Designing a minibinder against ribosome-binding factor A

The most distinctive residue of this site was a tyrosine at the start of the last helix of the target, ribosome-binding factor A from Erysipelotrichales. Its ring offered a broad packing surface, and its hydroxyl could form hydrogen bonds. All structures and changes in binding described here came from computation, and none was checked by experiment.

Target sequence: MVLKKEKMNNIIQRELSTILQTEVKDPSIGFCTITGVDTTADLSISKIYVSFLNKNTKKSMEALERSKGFIRSLLAKRLTIRKCPELHFVLDTSLEYGNKIDNIIEELNEKGES

Starting binder, 83 residues: SERHLVYIFINALKNFLLIVDDRGLMRRFIDFLRAYKRSGMPEEVAKAYLRENFPRLYDAMERHPDTRRMAEMLAELKRELLN

The two are predicted to dock like this:
């Protein structure tokens, strides 16, 4: 029974990516992309892994944190049939790119399966 | 590092493709990821994919590899896929 939390992860990643690309205008964030979502089994907290193109990732993360309330409010409106989790932004610092690519492939195949 | 930049591109493209929800583009992206991982993640495999599928972005990336130009290229990718 992995579908509920994995479906939530997929929805959150898509909706937050849309919000970050279309609604968040703080230039101090710079280019930000979501590299993963890990939501608790009770769907109360979502860890949102992010990566920045900016060299000064601390500045970008601080700016993202300042926008967290706004971002969560928009996400909550998009999740009309589900409880909106608390968002915990985590900087993606792992150098294990092989594992990360495998996880992306697995994630996208699960979405494609029925 | 170059692997880090490729990783950023991969995730940005993934997120844009999730938004666009185009099954053909997503299938080609998945095929690329499998080939990229299987080959040991050489930059040339990622460049070939970009050259074949996003030639305008590939040309821009090759001319202007610094971080500032990369941000402009990612913005163009966003416009091409989301607008």
């Amino acid at each position: 029974m992995v579908l509920k939390k994995e479906k939530m992860n997929n929805i959150i990643q898509r909706e937050l990516s849309t919000i970050l690309q279309t609604e968040v205008k703080d230039p101090s964030i710079g280019f930000c992309t979501i590299t993963g979502v890990d939501t608790t089994a009770d769907l109360s907290i979502s860890k949102i892994y992010v990566s920045f193109l900016n060299k000064n990732t601390k500045k970008s993360m601080e700016a993202l944190e300042r926008s967290k309330g706004f971002i969560r409010s928009l996400l909550a409106k998009r999740l009309t049939i589900r409880k909106c989790p608390e968002l915990h932004f985590v900087l993606d610092t792992s150098l294990e790119y092989g594992n990360k690519i495998d996880n992306i492939i697995e994630e996208l195949n699960e979405k494609g399966e029925s | 590092s170059e692997r880090h930049l490729v990783y950023i591109f991969i995730n940005a493209l993934k997120n844009f493709l999730l938004i666009v929800d185009d099954r053909g583009l997503m299938r080609r992206f998945i095929d690329f990821l499998r080939a990229y991982k299987r080959s040991g993640m050489p930059e040339e495999v990622a460049k070939a994919y970009l050259r074949e599928n996003f030639p305008r972005l590939y040309d821009a990336m090759e001319r202007h590899p610094d971080t500032r130009r990369m941000a402009e290229m990612l913005a163009e990718l966003k416009r091409e896929l989301l607008n």

The binder's first helix lay against that tyrosine, Tyr97, and the target strand from Thr33 to Thr35. Its second helix covered target Ile101, Ile104, Ile105 and Leu108, and its fourth reached the target's loop residues Phe31 and Leu53. Each mutant was made from, and compared with, the best design so far, called the working design.

The N11H mutant was predicted to bind less tightly than the starting design. Binder Asn11, in the first helix, had rested against target Thr35. With histidine the complex could not be modelled reliably, so the contacts gave no explanation.

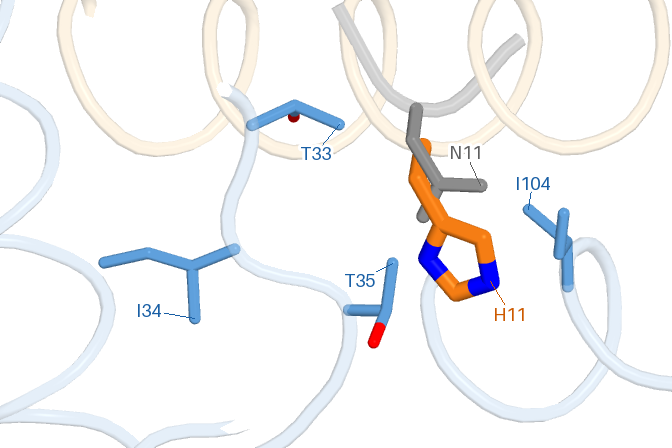
N11H beside target Thr33, Ile34, Thr35 and Ile104, with the old side chain gray, the new one orange and target residues blue. The close-ups each come from a single predicted structure, whose polar contacts are dashed; the description keeps to bonds found in a majority of the models.

With Y7H+D21N+L74F, the binder's predicted hold loosened greatly. Binder Tyr7 had lain among target Thr35, Tyr97 and Lys100 and hydrogen-bonded to Asp92. Binder Leu74 had touched target Phe31, while the binder's loop residue Asp21 had no regular partner. No dependable pose emerged. The shorter histidine may have fallen short of Asp92, though the three mutations were not separated.

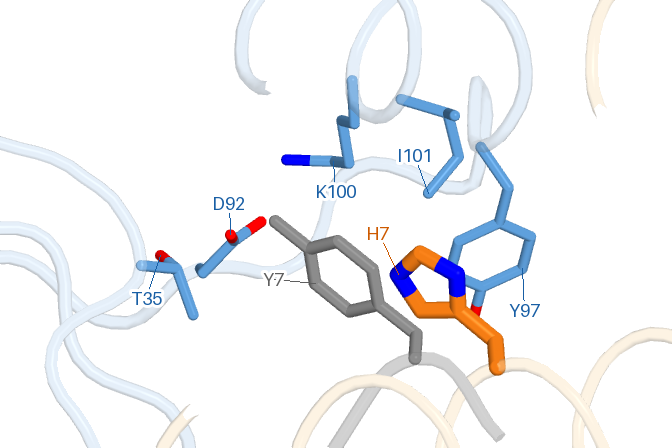
Y7H laid onto the earlier pose, near target Thr35, Asp92, Tyr97 and Lys100.

For N11H+L17F, the prediction was much reduced binding, again with an uncertain placement. Binder Leu17, in the first helix, had made no lasting target contact. The larger loss than with N11H alone suggested that the bulky phenylalanine added a cost.

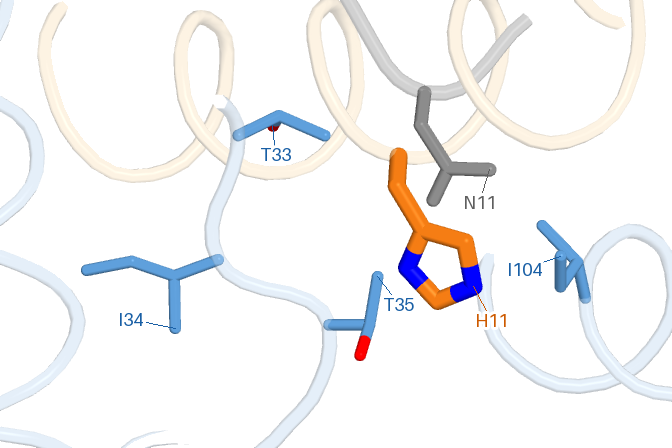
N11H near target Thr33, Ile34, Thr35 and Ile104.

N11I appeared in the calculation to impair binding severely. Isoleucine replaced the polar amide facing target Thr35 with a branched hydrocarbon. Its shape or lack of polarity may have suited the strand poorly, but there was no trustworthy pose to show this.

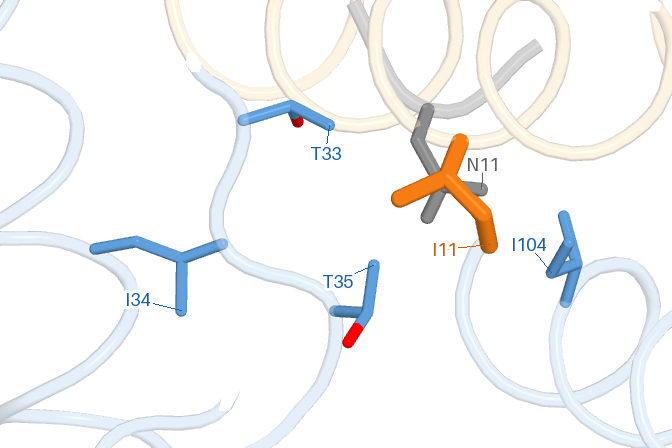
N11I near target Thr33, Ile34 and Thr35.

N11D+A12V+L74I, within the binding region, strongly disfavored predicted binding and left the pose unresolved. It put a negative charge opposite target Thr35 and altered binder Ala12 and Leu74, which had both touched target Phe31. Valine and isoleucine branch close to the backbone and generally suit helices less well, so any of these mutations could have contributed.

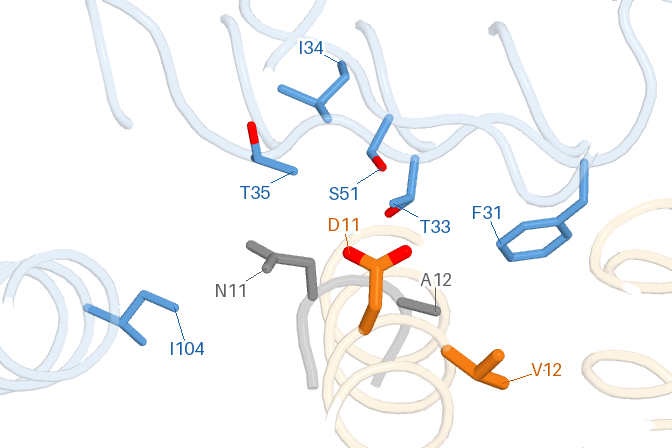
N11D+A12V laid onto the earlier pose, near target Phe31, Thr33 and Thr35.

Carrying Y36M+L82V, the binder was expected to attach less firmly. Neither binder Tyr36, in the second helix, nor Leu82, in the fourth, had consistently touched the target, and the mutant could not be placed with confidence. The loss went unexplained, and the starting sequence remained the working design.

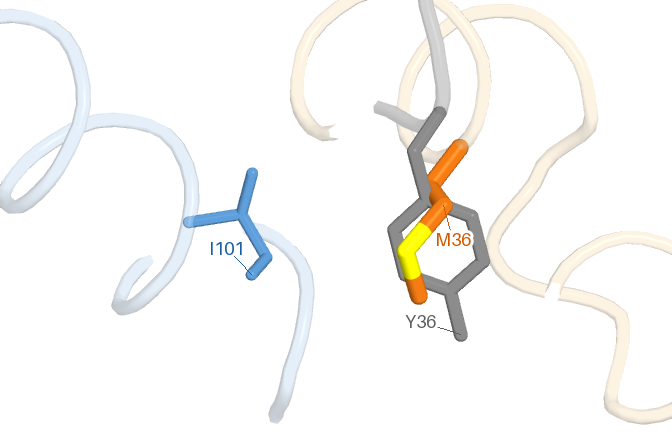
Y36M near target Ile101.

The M73Q mutant was predicted to bind more tightly and became the working design. Binder Met73, in the fourth helix, had lacked a regular partner, whereas Gln73 lay against target Phe31. Nearby, binder Arg69 gained hydrogen bonds to the backbone of target Leu20 and Val24, and binder Met70 met target Gln21. Glutamine's polar tip probably helped the helix settle on this partly polar surface.

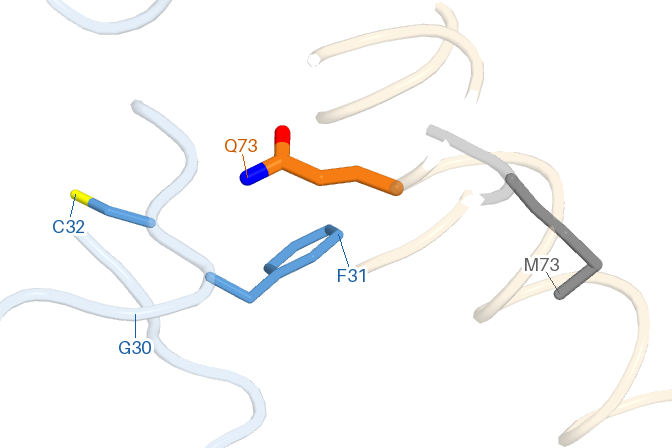
M73Q near target Gly30, Phe31 and Cys32, with the old binder laid onto the new pose.

With H4R+M26R+I30K, the computed hold tightened greatly, and all three mutations were kept. Binder His4 had touched and hydrogen-bonded to target Tyr97, while the longer Arg4 bonded to the backbone of target Phe52. In the second helix, Arg26 and Lys30 preserved the packing against target Leu108, as their long hydrocarbon stems allowed, and Lys30 replaced binder Arg34 in bonding to target Asn109. Binder Arg3 and Tyr7 gained backbone hydrogen bonds to target Tyr97, and Tyr7 also bonded to target Lys100. No single mutation could be credited.

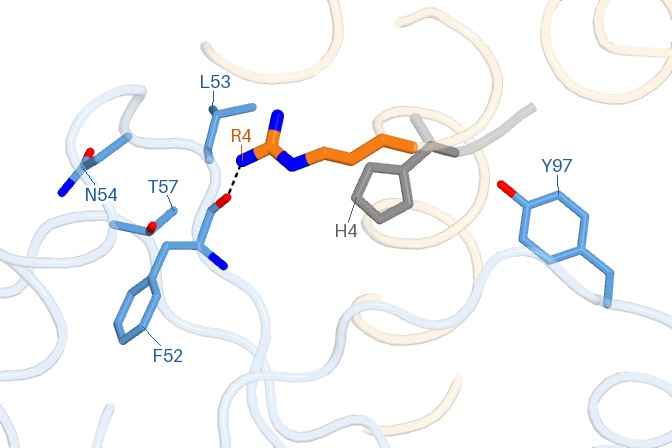
H4R near target Phe52, Leu53, Asn54 and Tyr97.

For I19M+R69M, the predicted result was sharply reduced binding. Binder Ile19 had covered target Ser17 and Thr18, but Met19 kept only Thr18. Binder Met69 lost the arginine's packing against target Gln21 and its bonds to the backbone of Leu20 and Val24. Methionine's side chain cannot donate such bonds, which was a plausible cause, although it was not isolated.

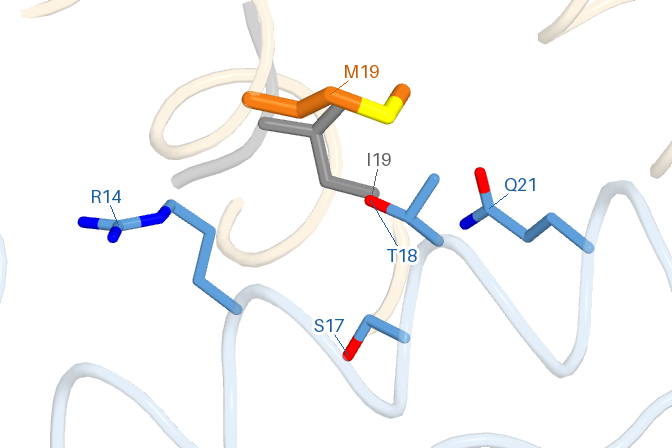
I19M near target Arg14, Ser17, Thr18 and Gln21.

Q73R appeared to impair modelled binding greatly. In the working design, binder Gln73 both touched target Phe31 and hydrogen-bonded to target Gln21. Arginine kept the ring contact but lost the bond, and binder Leu77 came away from Phe31. Since glutamine had also outperformed methionine, a neutral amide of this length seemed the best fit of the three.

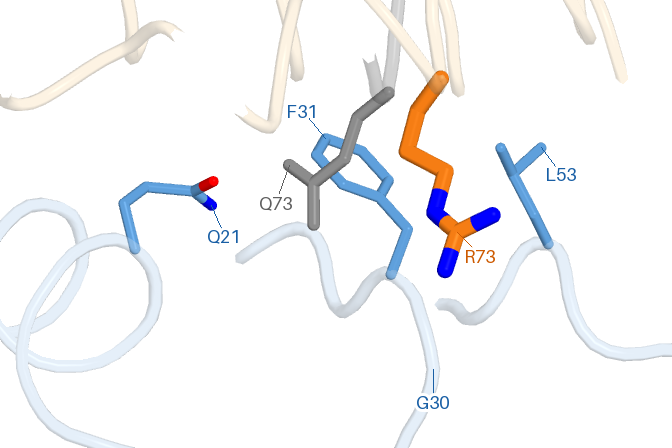
Q73R near target Gln21, Phe31 and Leu53.

Within the binding region, Y7M+F29V weighed heavily against predicted binding. Binder Met7 touched target Tyr97 and Ile101 but lacked the tyrosine's hydrogen bonds to Asp92 and Lys100. Binder Val29 only grazed target Leu108, against which the phenylalanine had packed. The loss of either aromatic residue could have mattered.

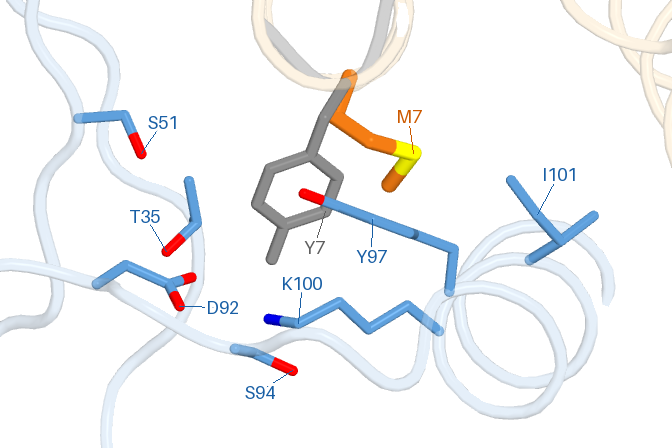
Y7M near target Asp92, Tyr97, Lys100 and Ile101.

Carrying K14S+N15Q, the binder was predicted to attach far less firmly. Binder Lys14 had formed a salt bridge with target Glu107, bonded to Gln13 and leaned on Ile104, whereas the short serine merely brushed Ile104 and Leu108. Binder Gln15 stayed against target Ser17 but lost the asparagine's bonds to Gln13 and the Ile34 backbone, perhaps because the extra carbon displaced its amide.

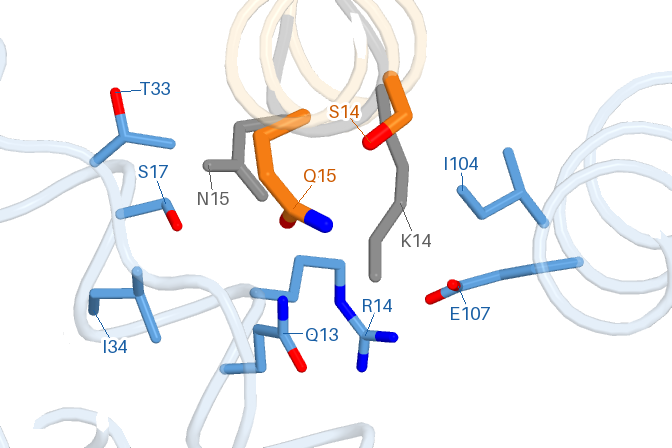
K14S+N15Q near target Gln13, Ser17, Ile34 and Glu107.

The L18K mutant was expected to bind much less tightly than the working design. Binder Leu18, late in the first helix, had rested on target Gln13 and Arg14, with its backbone bonded to target Lys111. Lysine gave no reliable pose, so repulsion from Arg14 and Lys111 remained only a possible explanation.

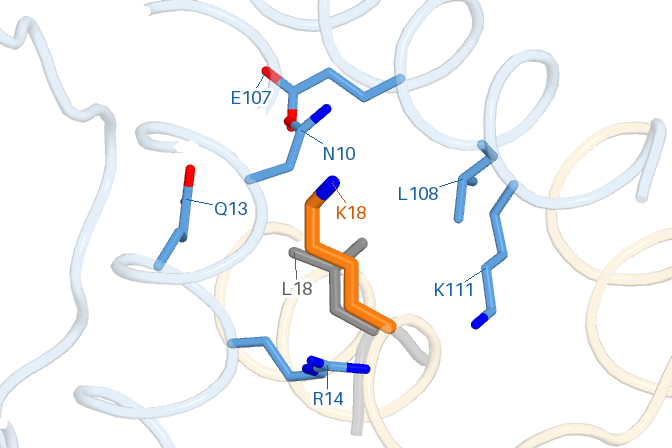
L18K near target Gln13, Arg14 and Lys111.

With F29E+K30E, the modelled hold loosened markedly and the binder shifted. Neither glutamate kept a stable contact, so the packing of both positions against target Leu108 and the bond to Asn109 disappeared. Binder Tyr7 also left target Tyr97. Carboxylates probably made poor partners for a hydrophobic patch on a helix already rich in acidic residues.

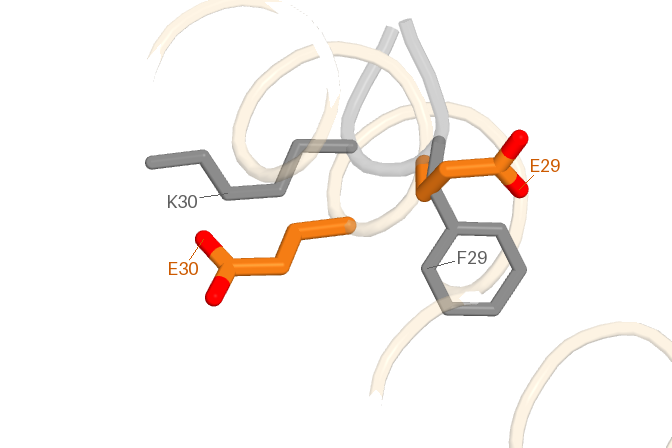
F29E+K30E, with the old binder laid onto the new pose and no target residue close enough to draw.

For R26M+R27N, the prediction was a large reduction in binding. The restored binder Met26 touched target Leu108 as arginine had, and binder position 27 had no steady partner before or after. Farther away, binder Arg3 and Tyr7 lost their backbone bonds to target Tyr97. Local contacts did not explain the result, though removing positive charge near the acidic target helix may have contributed.

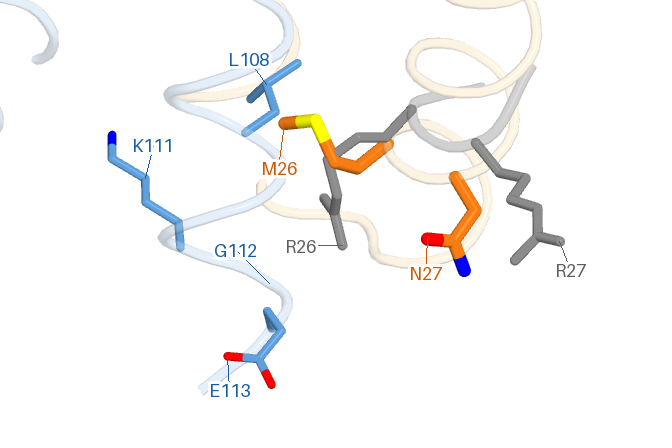
R26M+R27N near target Leu108, Lys111, Gly112 and Glu113.

N15D appeared to impair predicted binding severely and left the binder's placement in doubt. Binder Asn15 had hydrogen-bonded to target Gln13 and the Ile34 backbone. Aspartate has nearly the same shape but is charged and has no side-chain donor, which suggested that the amide itself mattered.

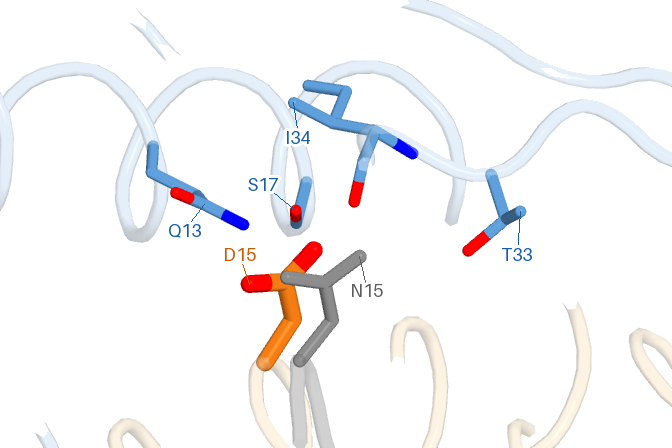
N15D laid onto the earlier pose, near target Gln13, Ser17, Thr33 and Ile34.

N11H+M41D, within the binding region, favored predicted binding and was kept. Binder His11 rested on target Thr35 as asparagine had. Asp41, in a binder loop, gave up the methionine's contacts with target Tyr97 and Gly98, while binder Arg4 gained a bond to the backbone of target Asn54. These contacts did not clearly explain the gain. N11H alone had harmed the starting design, so the difference could have come from M41D or from the mutations adopted in between.

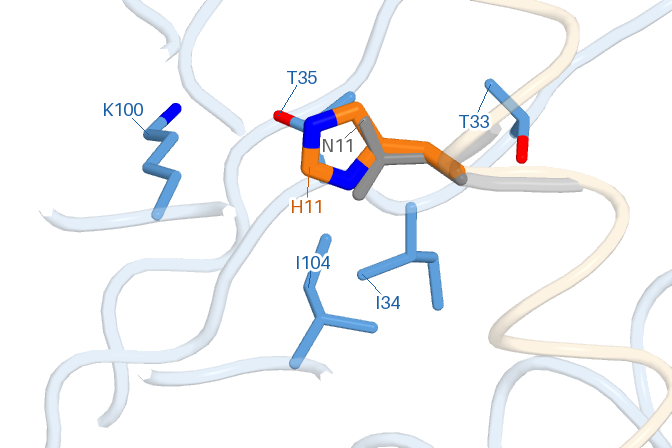
N11H near target Thr33, Thr35, Lys100 and Ile104.

This mutant was the best overall. It carried H4R+N11H+M26R+I30K+M41D+M73Q, had a confidently modelled interface, and was predicted to bind far better than the starting design.

Final sequence: SERRLVYIFIHALKNFLLIVDDRGLRRRFKDFLRAYKRSGDPEEVAKAYLRENFPRLYDAMERHPDTRRMAEQLAELKRELLN

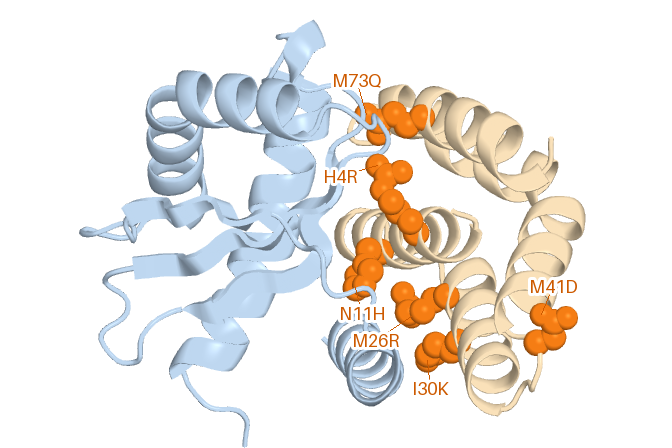
The whole final complex, with the target pale blue, the binder pale orange and side chains that differ from the start as orange spheres.

Taken together, the predictions favored precise polar contacts along the binder's first helix: tyrosine at 7 for target Asp92, Tyr97 and Lys100, lysine at 14 for target Glu107, and asparagine at 15 for target Gln13 and Ile34. Arginine at 4 reached the target backbone from Phe52 to Asn54, while leucine at 18 and isoleucine at 19 supplied packing. In the second helix, the favored designs covered the target's hydrophobic stripe with Phe29 and Leu33 and had long, positively charged side chains at 26 and 30. In the fourth, they used arginine at 69 to bond to target backbone and glutamine at 73 to span target Gln21 and Phe31.

Single mutations argued against isoleucine at binder position 11, aspartate at 15, lysine at 18 and arginine at 73, while histidine at 11 was accepted only alongside other changes. Combined mutations argued, with less certainty about each position, against acids facing target Leu108, against losing the binder's aromatic rings at 7 and 29, against shortening 14 or lengthening 15, and against removing its arginines at 26, 27 and 69.